# Side-chain swaps in a minibinder against class IV adenylate cyclase

Target, class IV adenylate cyclase: MQYEVEQKYAVPDRVMLELQLDKLGIVWGETVQQRDAYYNHPARDFAQTDEAIRIRTSAGKHCITYKGPRIDQTTKTRQEIELPLGPPATSDAAEQLLAALGFTYVAVVEKTRRTGTLPWQNQPLTIAIDEVAGLGTYIEIELMASEESLSVAQDVVQQVASKLQLQGSIRVGYLDLLLSDSHPQ

Starting binder, 66 residues: SDAEWLRRAQPTLVRAIQSDNANQRRYAIKYYRELARQYGRSGNGAVARELQRAFDAAHREQLARQ

Predicted complex (target, then binder):
């Protein structure tokens, strides 16, 4: 079973953070536009069960992703099942499949993502800098882990966040932020 | 090393000066000037000049789009 160990933070000064990452030796990859369409299950409310399913379009490629409930209090650690859709698959065909199964559309999150690999104590991490439509700029620090390596991976992600002086981790996804843009009631 | 760091910073500053976000452009100019002051005529001169040429070209392109 594979888990995504992740911490997310708001970024008020993107250029400073990117220069700090450059100083730490990050190797930047592509900048891509991503469109994430989210759906809810017909029989269980994913908002209540803390699950998610989405169809992602990124650089002309499509992927269906399921994310299970969060299992850690300080990081966004959750099961992730990713199903890449090869050609000739389309996001429209994937949407029709989910609709036929009774899933209902919730919302779309659009963002521009710059990714990089940060070498850290022989453990490369994935860094993503996101500009999210309607929300702002965020950083995600992530590492994939097995059940046996979860604790170590969580420590590594936290070490990097501390080095970058990041505070106020965000445990919810962009969908949750977008839908609850007002206030707690 | 400083030279390695300056080479990694170049694409970051180029992206930032070409951003549609005016604050990012302002910060790019600020941090570029700080780097130019610190490394301009030092032992890192060749790398600093390469950064300057790339940044100035990207800035001119951005201004031409406005």

The site centres on a target helix, where hydrophobic Val15, Met16 and Leu19 lie among charged Arg14, Glu18, Asp22 and Lys23. Target loops add Asp13 and Gly25, and strands add Arg114 and Glu131. The binder meets this surface with its first two helices.

All structures and outcomes here are computed, not measured. Each trial is compared with the working design, the best so far, which is initially the starting binder.

## Trial 1

Is it true that Trp5Asp/Leu13Thr would favor binding? No, predicted binding is far worse. Binder Trp5 rests against target Asp22 and Lys23, and binder Leu13 against target Leu19, but the variant has no reliable placement. Both swaps shed hydrophobic surface, and the new aspartate may repel target Asp22.

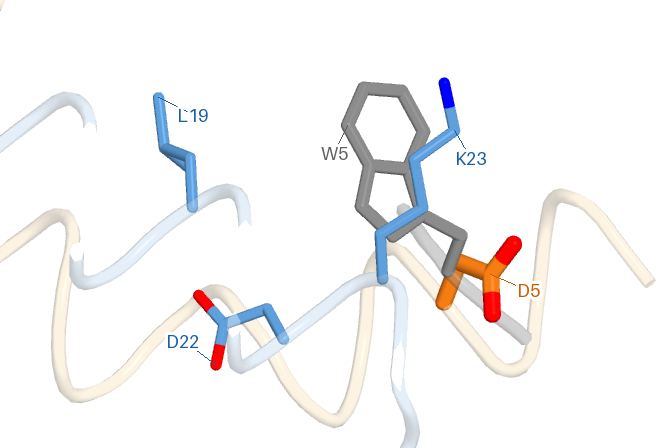
Trp5Asp overlaid on the earlier pose, with the old side chain gray, the new one orange, and target Leu19, Asp22 and Lys23 blue. In every panel, a dashed line is a polar contact in that particular model; the text goes by what most predictions agree on, which may be fewer bonds.

## Trial 2

What word describes the predicted effect of Arg8Glu/Arg15Lys/Gln24Asn on binding? Decline, and a steep one. Beforehand, binder Arg8 hydrogen-bonds to the target's Asp22 backbone, binder Arg15 forms a salt bridge with target Glu18, and binder Gln24 hydrogen-bonds to target Glu131. Afterwards the pose is uncertain, perhaps through charge reversal and shortened reach.

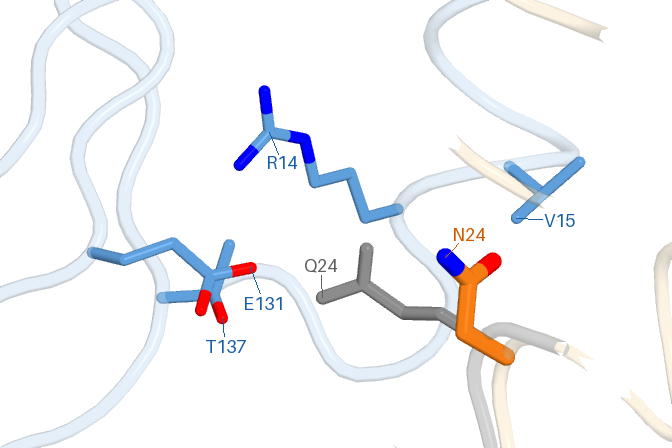
Gln24Asn overlaid on the earlier pose, near target Arg14, Val15 and Glu131.

## Trial 3

Will Pro11Gln/Leu13Val let the binder engage more strongly? No, much less strongly, in the prediction, and no clear pose emerges. Binder Pro11 has no consistent target contact, so suspicion falls on position 13, where the shorter valine may miss target Leu19.

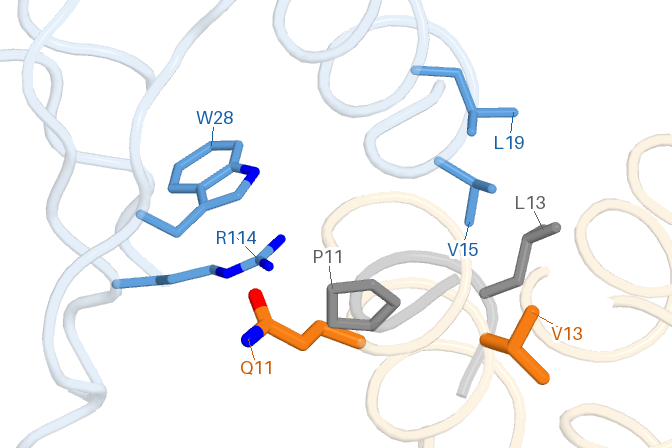
Pro11Gln/Leu13Val overlaid on the earlier pose, near target Leu19 and Arg114.

## Trial 4

Does Thr12Ser/Tyr27Leu reduce affinity? Yes, predicted affinity falls sharply, leaving the placement unresolved. Binder Thr12 touches target Glu18 and Leu19 and hydrogen-bonds to target Asp22 and Arg114, while binder Tyr27 covers target Asp13 and Val15. Serine keeps threonine's hydroxyl but lacks a methyl group that may help seat it.

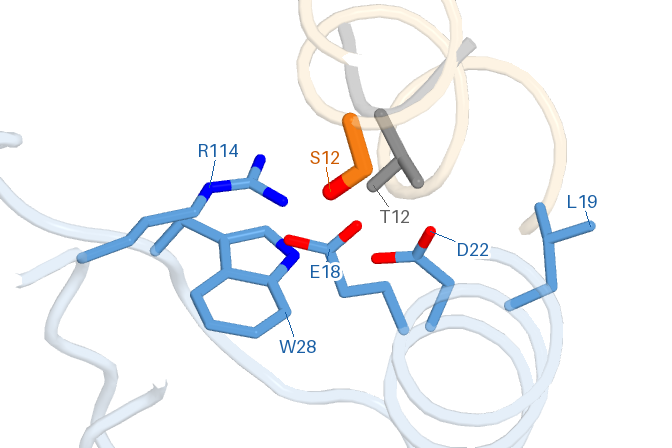
Thr12Ser overlaid on the earlier pose, near target Glu18, Leu19, Asp22 and Arg114.

## Trial 5

Does Arg8Met/Arg15Lys strengthen the binder's hold? No, modelled binding gets weaker, with no dependable pose. Methionine cannot reproduce arginine's hydrogen bond to the target backbone. The setback is milder than in trial 2, suggesting that binder Glu8, Asn24 or both add harm there.

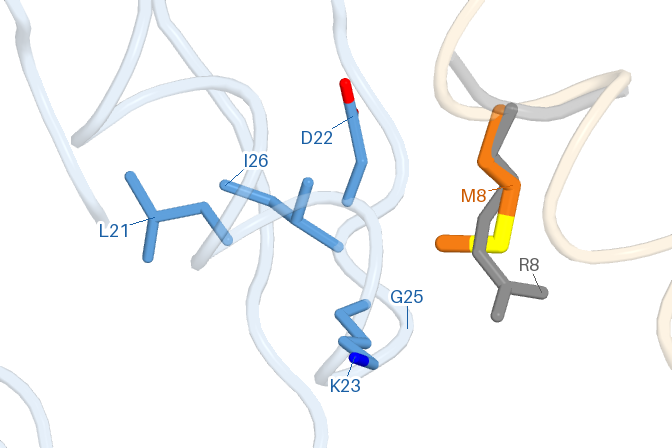
Arg8Met overlaid on the earlier pose, near target Asp22 and Gly25.

## Trial 6

Is it true that Trp5Phe/Gly43Glu would favor binding? Yes, predicted binding improves, and both swaps enter the working design. Like tryptophan, binder Phe5 lies against target Asp22 and Lys23, while binder Gln24 gains contact with target Arg14. Binder loop position 43 has no consistent target contact before or after. The smaller ring may fit better, but neither swap is tested alone.

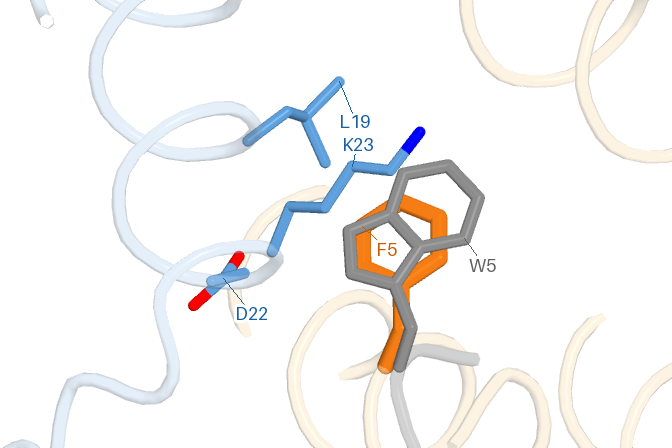
Trp5Phe beside target Leu19, Asp22 and Lys23.

## Trial 7

What is expected for binding with Arg8Leu/Ala16Leu/Tyr31Val? Decline, by a wide margin, with no settled pose. Binder Tyr31 hydrogen-bonds to target Asp13 and spreads over target Val15, Met16 and Leu19, a span valine is unlikely to match. The leucines may forfeit the backbone bond at binder position 8 and crowd target Val15 from position 16.

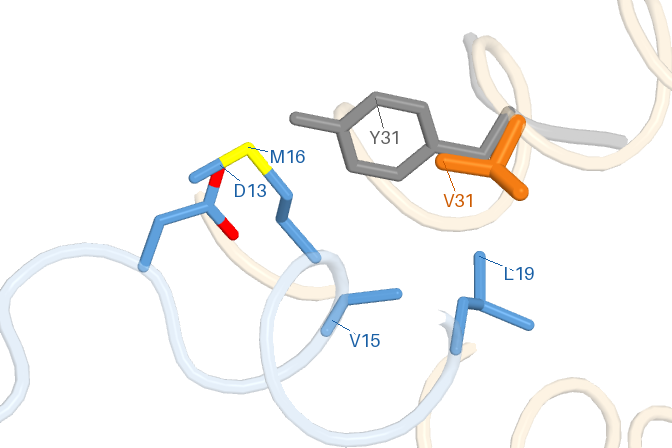
Tyr31Val overlaid on the earlier pose, near target Asp13, Val15, Met16 and Leu19.

## Trial 8

Will Ala16Leu/Tyr31Gln make the binder engage more strongly? No, predicted engagement is far weaker. The pose is uncertain even with binder Arg8 intact. Glutamine can hydrogen-bond but lacks tyrosine's ring, and leucine may be too large where alanine meets target Val15.

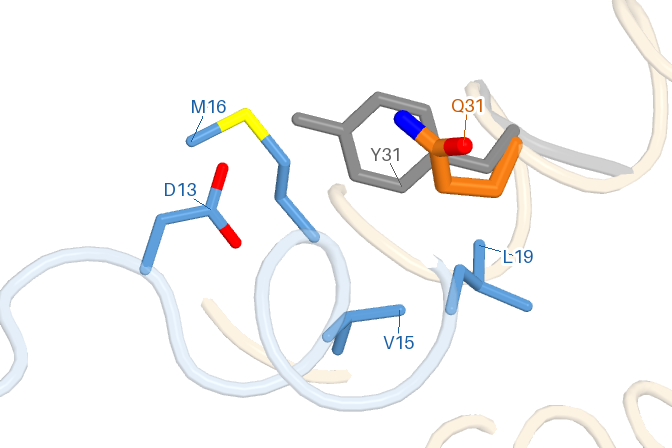
Tyr31Gln overlaid on the earlier pose, near target Asp13, Val15 and Met16.

## Trial 9

Does Ala9Leu/Arg15Met/Gln24Phe lower affinity? Yes, computed affinity drops greatly, and the new contacts are unclear. Binder Ala9 only grazes target Leu19 and Asp22. The other swaps remove polar partners of target Glu18 and Glu131, which hydrophobic side chains probably cannot replace.

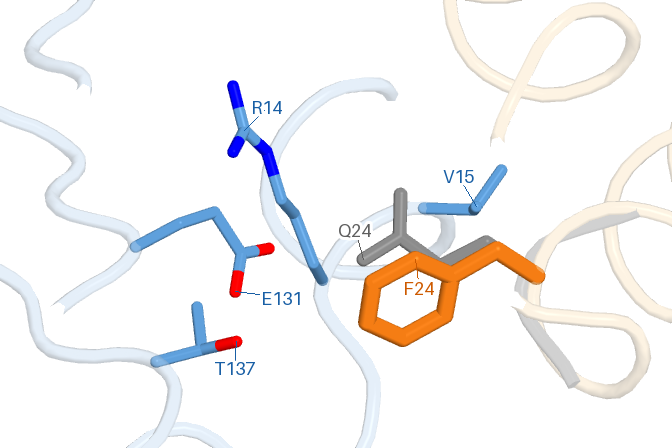
Gln24Phe overlaid on the earlier pose, near target Arg14 and Glu131.

## Trial 10

Does Arg8Gln/Leu13Pro/Tyr31Gln tighten the binder's hold? No, predicted binding weakens severely, without a trustworthy pose. Binder Leu13 and Tyr31 both cover target Leu19, and binder Arg8 reaches target Asp22. Besides altering these contacts, the variant adds a proline that may distort the binder's first helix.

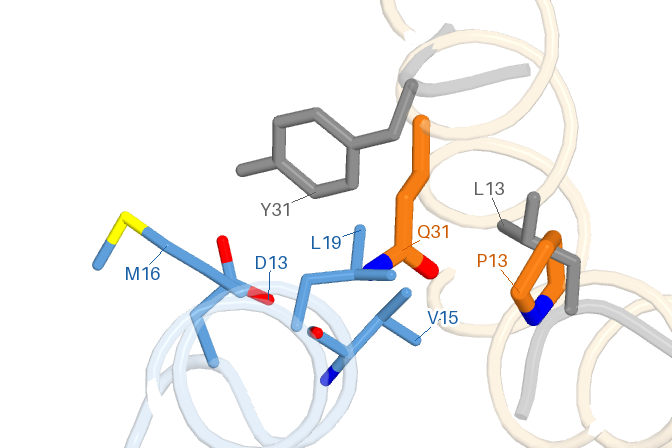
Leu13Pro/Tyr31Gln overlaid on the earlier pose, near target Asp13 and Leu19.

## Trial 11

Is it true that Arg8Trp/Gln24His/Tyr27Phe would favor binding? No, it is predicted to disfavor binding heavily, and placement becomes doubtful. Tryptophan may be too bulky where arginine meets target Asp22 and Gly25, and histidine may miss target Glu131. The third swap removes only a hydroxyl.

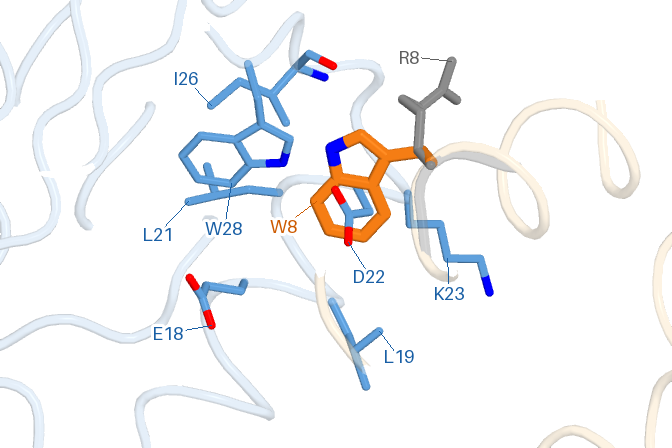
Arg8Trp overlaid on the earlier pose, near target Asp22, Ile26 and Trp28.

## Trial 12

Which word sums up predicted binding after Ala28Glu/Tyr31His? Decline, a large one, with no reliable pose. Binder Ala28 just brushes target Val15, so glutamate may bring charge against a hydrophobic patch. Histidine's smaller, more polar ring may cover that patch less well than tyrosine.

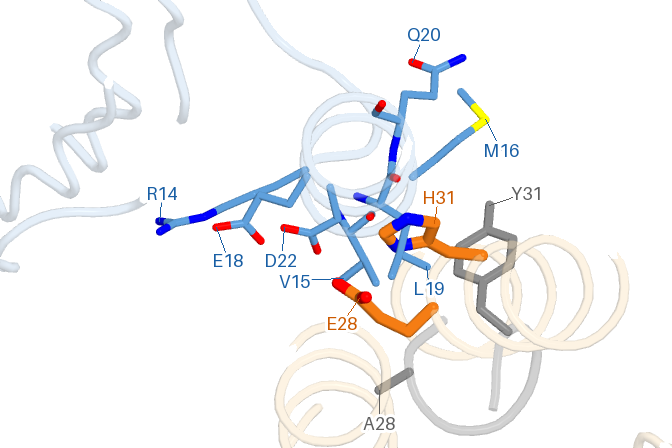
Ala28Glu/Tyr31His overlaid on the earlier pose, near target Val15, Met16 and Leu19.

## Trial 13

Will Phe5Arg/Leu13Trp/Arg15Met give stronger engagement? No, the binder is expected to engage far less strongly, and its position is unresolved. Possible causes are losing the ring beside target Lys23, crowding target Leu19 and breaking the salt bridge to target Glu18.

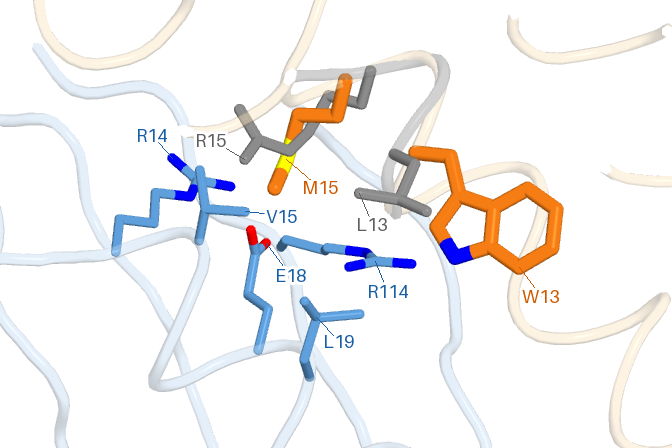
Leu13Trp/Arg15Met overlaid on the earlier pose, near target Glu18 and Leu19.

## Trial 14

Does Arg8Leu/Gln24Tyr reduce affinity? Yes, predicted affinity decreases greatly. Binder Leu8 still touches target Asp22 but loses the backbone hydrogen bond and contact with target Gly25. Binder Tyr24 keeps target Arg14 but loses target Val15 and the bond to Glu131. Binder Arg15 also trades target Arg14 for Arg114 and gives up its salt bridge. Packing apparently cannot replace these polar links.

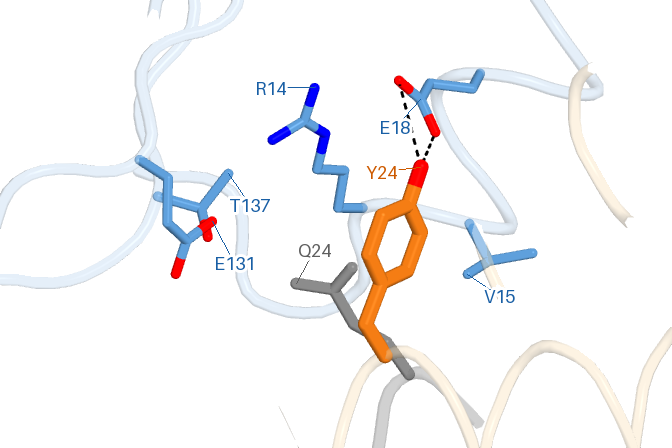
Gln24Tyr beside target Arg14, Val15, Glu18 and Glu131.

## Trial 15

Does Tyr27Ser/Ser42Thr/Gln52Glu strengthen the binder's hold? Yes, modelled binding strengthens, and all three swaps join the working design. Binder Ser27 keeps tyrosine's contact with target Val15 but not with Asp13. Binder positions 42, in a loop, and 52, in the third helix, make no consistent target contact either way. The contacts do not explain the gain.

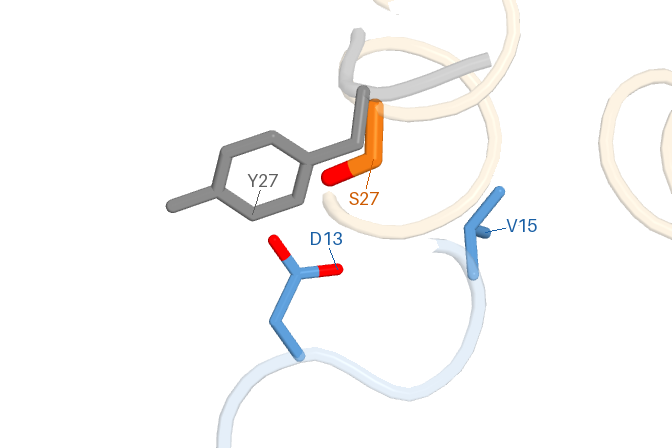
Tyr27Ser beside target Asp13 and Val15.

## Trial 16

Is it true that Pro11Ile/Arg15Leu/Tyr31Met would favor binding? No, predicted binding is much poorer, with no clear pose. Binder Pro11 only skims target Arg114. The likelier costs are the salt bridge to target Glu18 and the hydrogen bond to target Asp13, which leucine and methionine cannot supply.

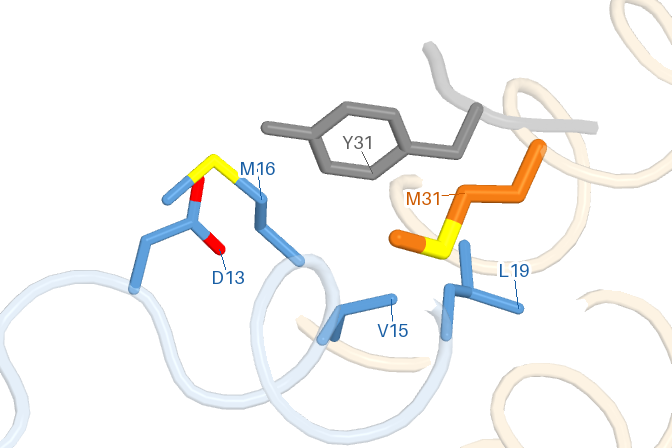
Tyr31Met overlaid on the earlier pose, near target Asp13, Met16 and Leu19.

## Trial 17

What word captures the computed effect of Asp2Asn/Phe5Ser/Arg8Ala on binding? Decline, and a severe one, with placement uncertain. Binder Asp2 has no regular target contact, whereas binder Phe5 and Arg8 both lean on target Asp22. Shrinking both probably strips that end of the interface.

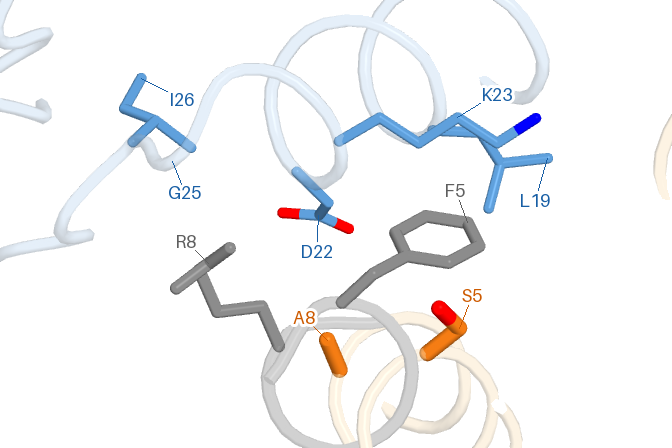
Phe5Ser/Arg8Ala with target Asp22, Lys23 and Gly25.

## Trial 18

Will Ser27Arg/Tyr31Leu let the binder engage more strongly? No, predicted engagement is much weaker, and no firm pose results. Leucine lacks the hydroxyl that bonds to target Asp13, while arginine may sit poorly where serine meets target Val15, near the target's positive Arg14.

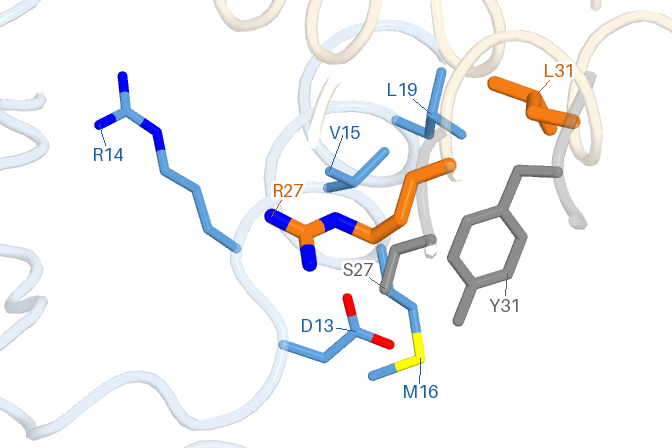
Ser27Arg/Tyr31Leu overlaid on the earlier pose, near target Asp13, Arg14 and Val15.

## What the target wants

The best design carries Trp5Phe/Tyr27Ser/Ser42Thr/Gly43Glu/Gln52Glu and is predicted to bind far better than the start, with a confidently modelled interface.

Its sequence: SDAEFLRRAQPTLVRAIQSDNANQRRSAIKYYRELARQYGRTENGAVARELERAFDAAHREQLARQ

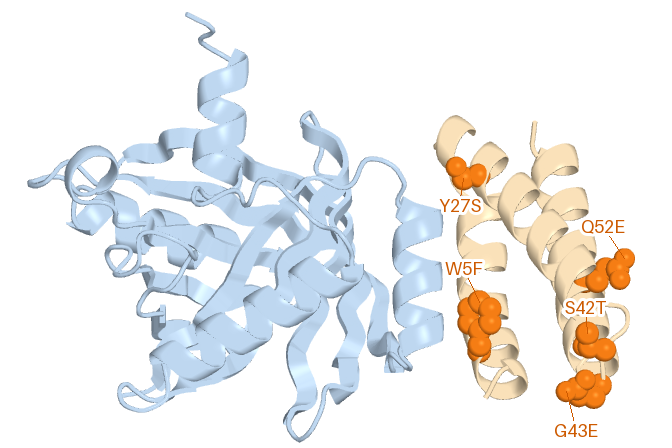
The final complex, with the target pale blue, the binder pale orange and side chains that differ from the start as orange spheres.

The predictions favor covering the target's Val15, Met16 and Leu19 with a medium aliphatic side chain at binder position 13, a small one at 16 and tyrosine at 31, whose hydroxyl also reaches target Asp13. They favor an aromatic ring at binder position 5, while serine suffices at 27.

Around that patch, they favor polar links from binder to target: Arg8 to the Asp22 backbone, Thr12 to Asp22 and Arg114, Arg15 to Glu18 despite nearby target arginines, and Gln24 to Glu131.

Because every trial combines swaps, these individual preferences are inferences. Taken together, the predictions argue against trading polar partners for hydrophobic ones, losing the ring at binder position 5, resizing binder Leu13 or Ala16, and replacing binder Tyr31.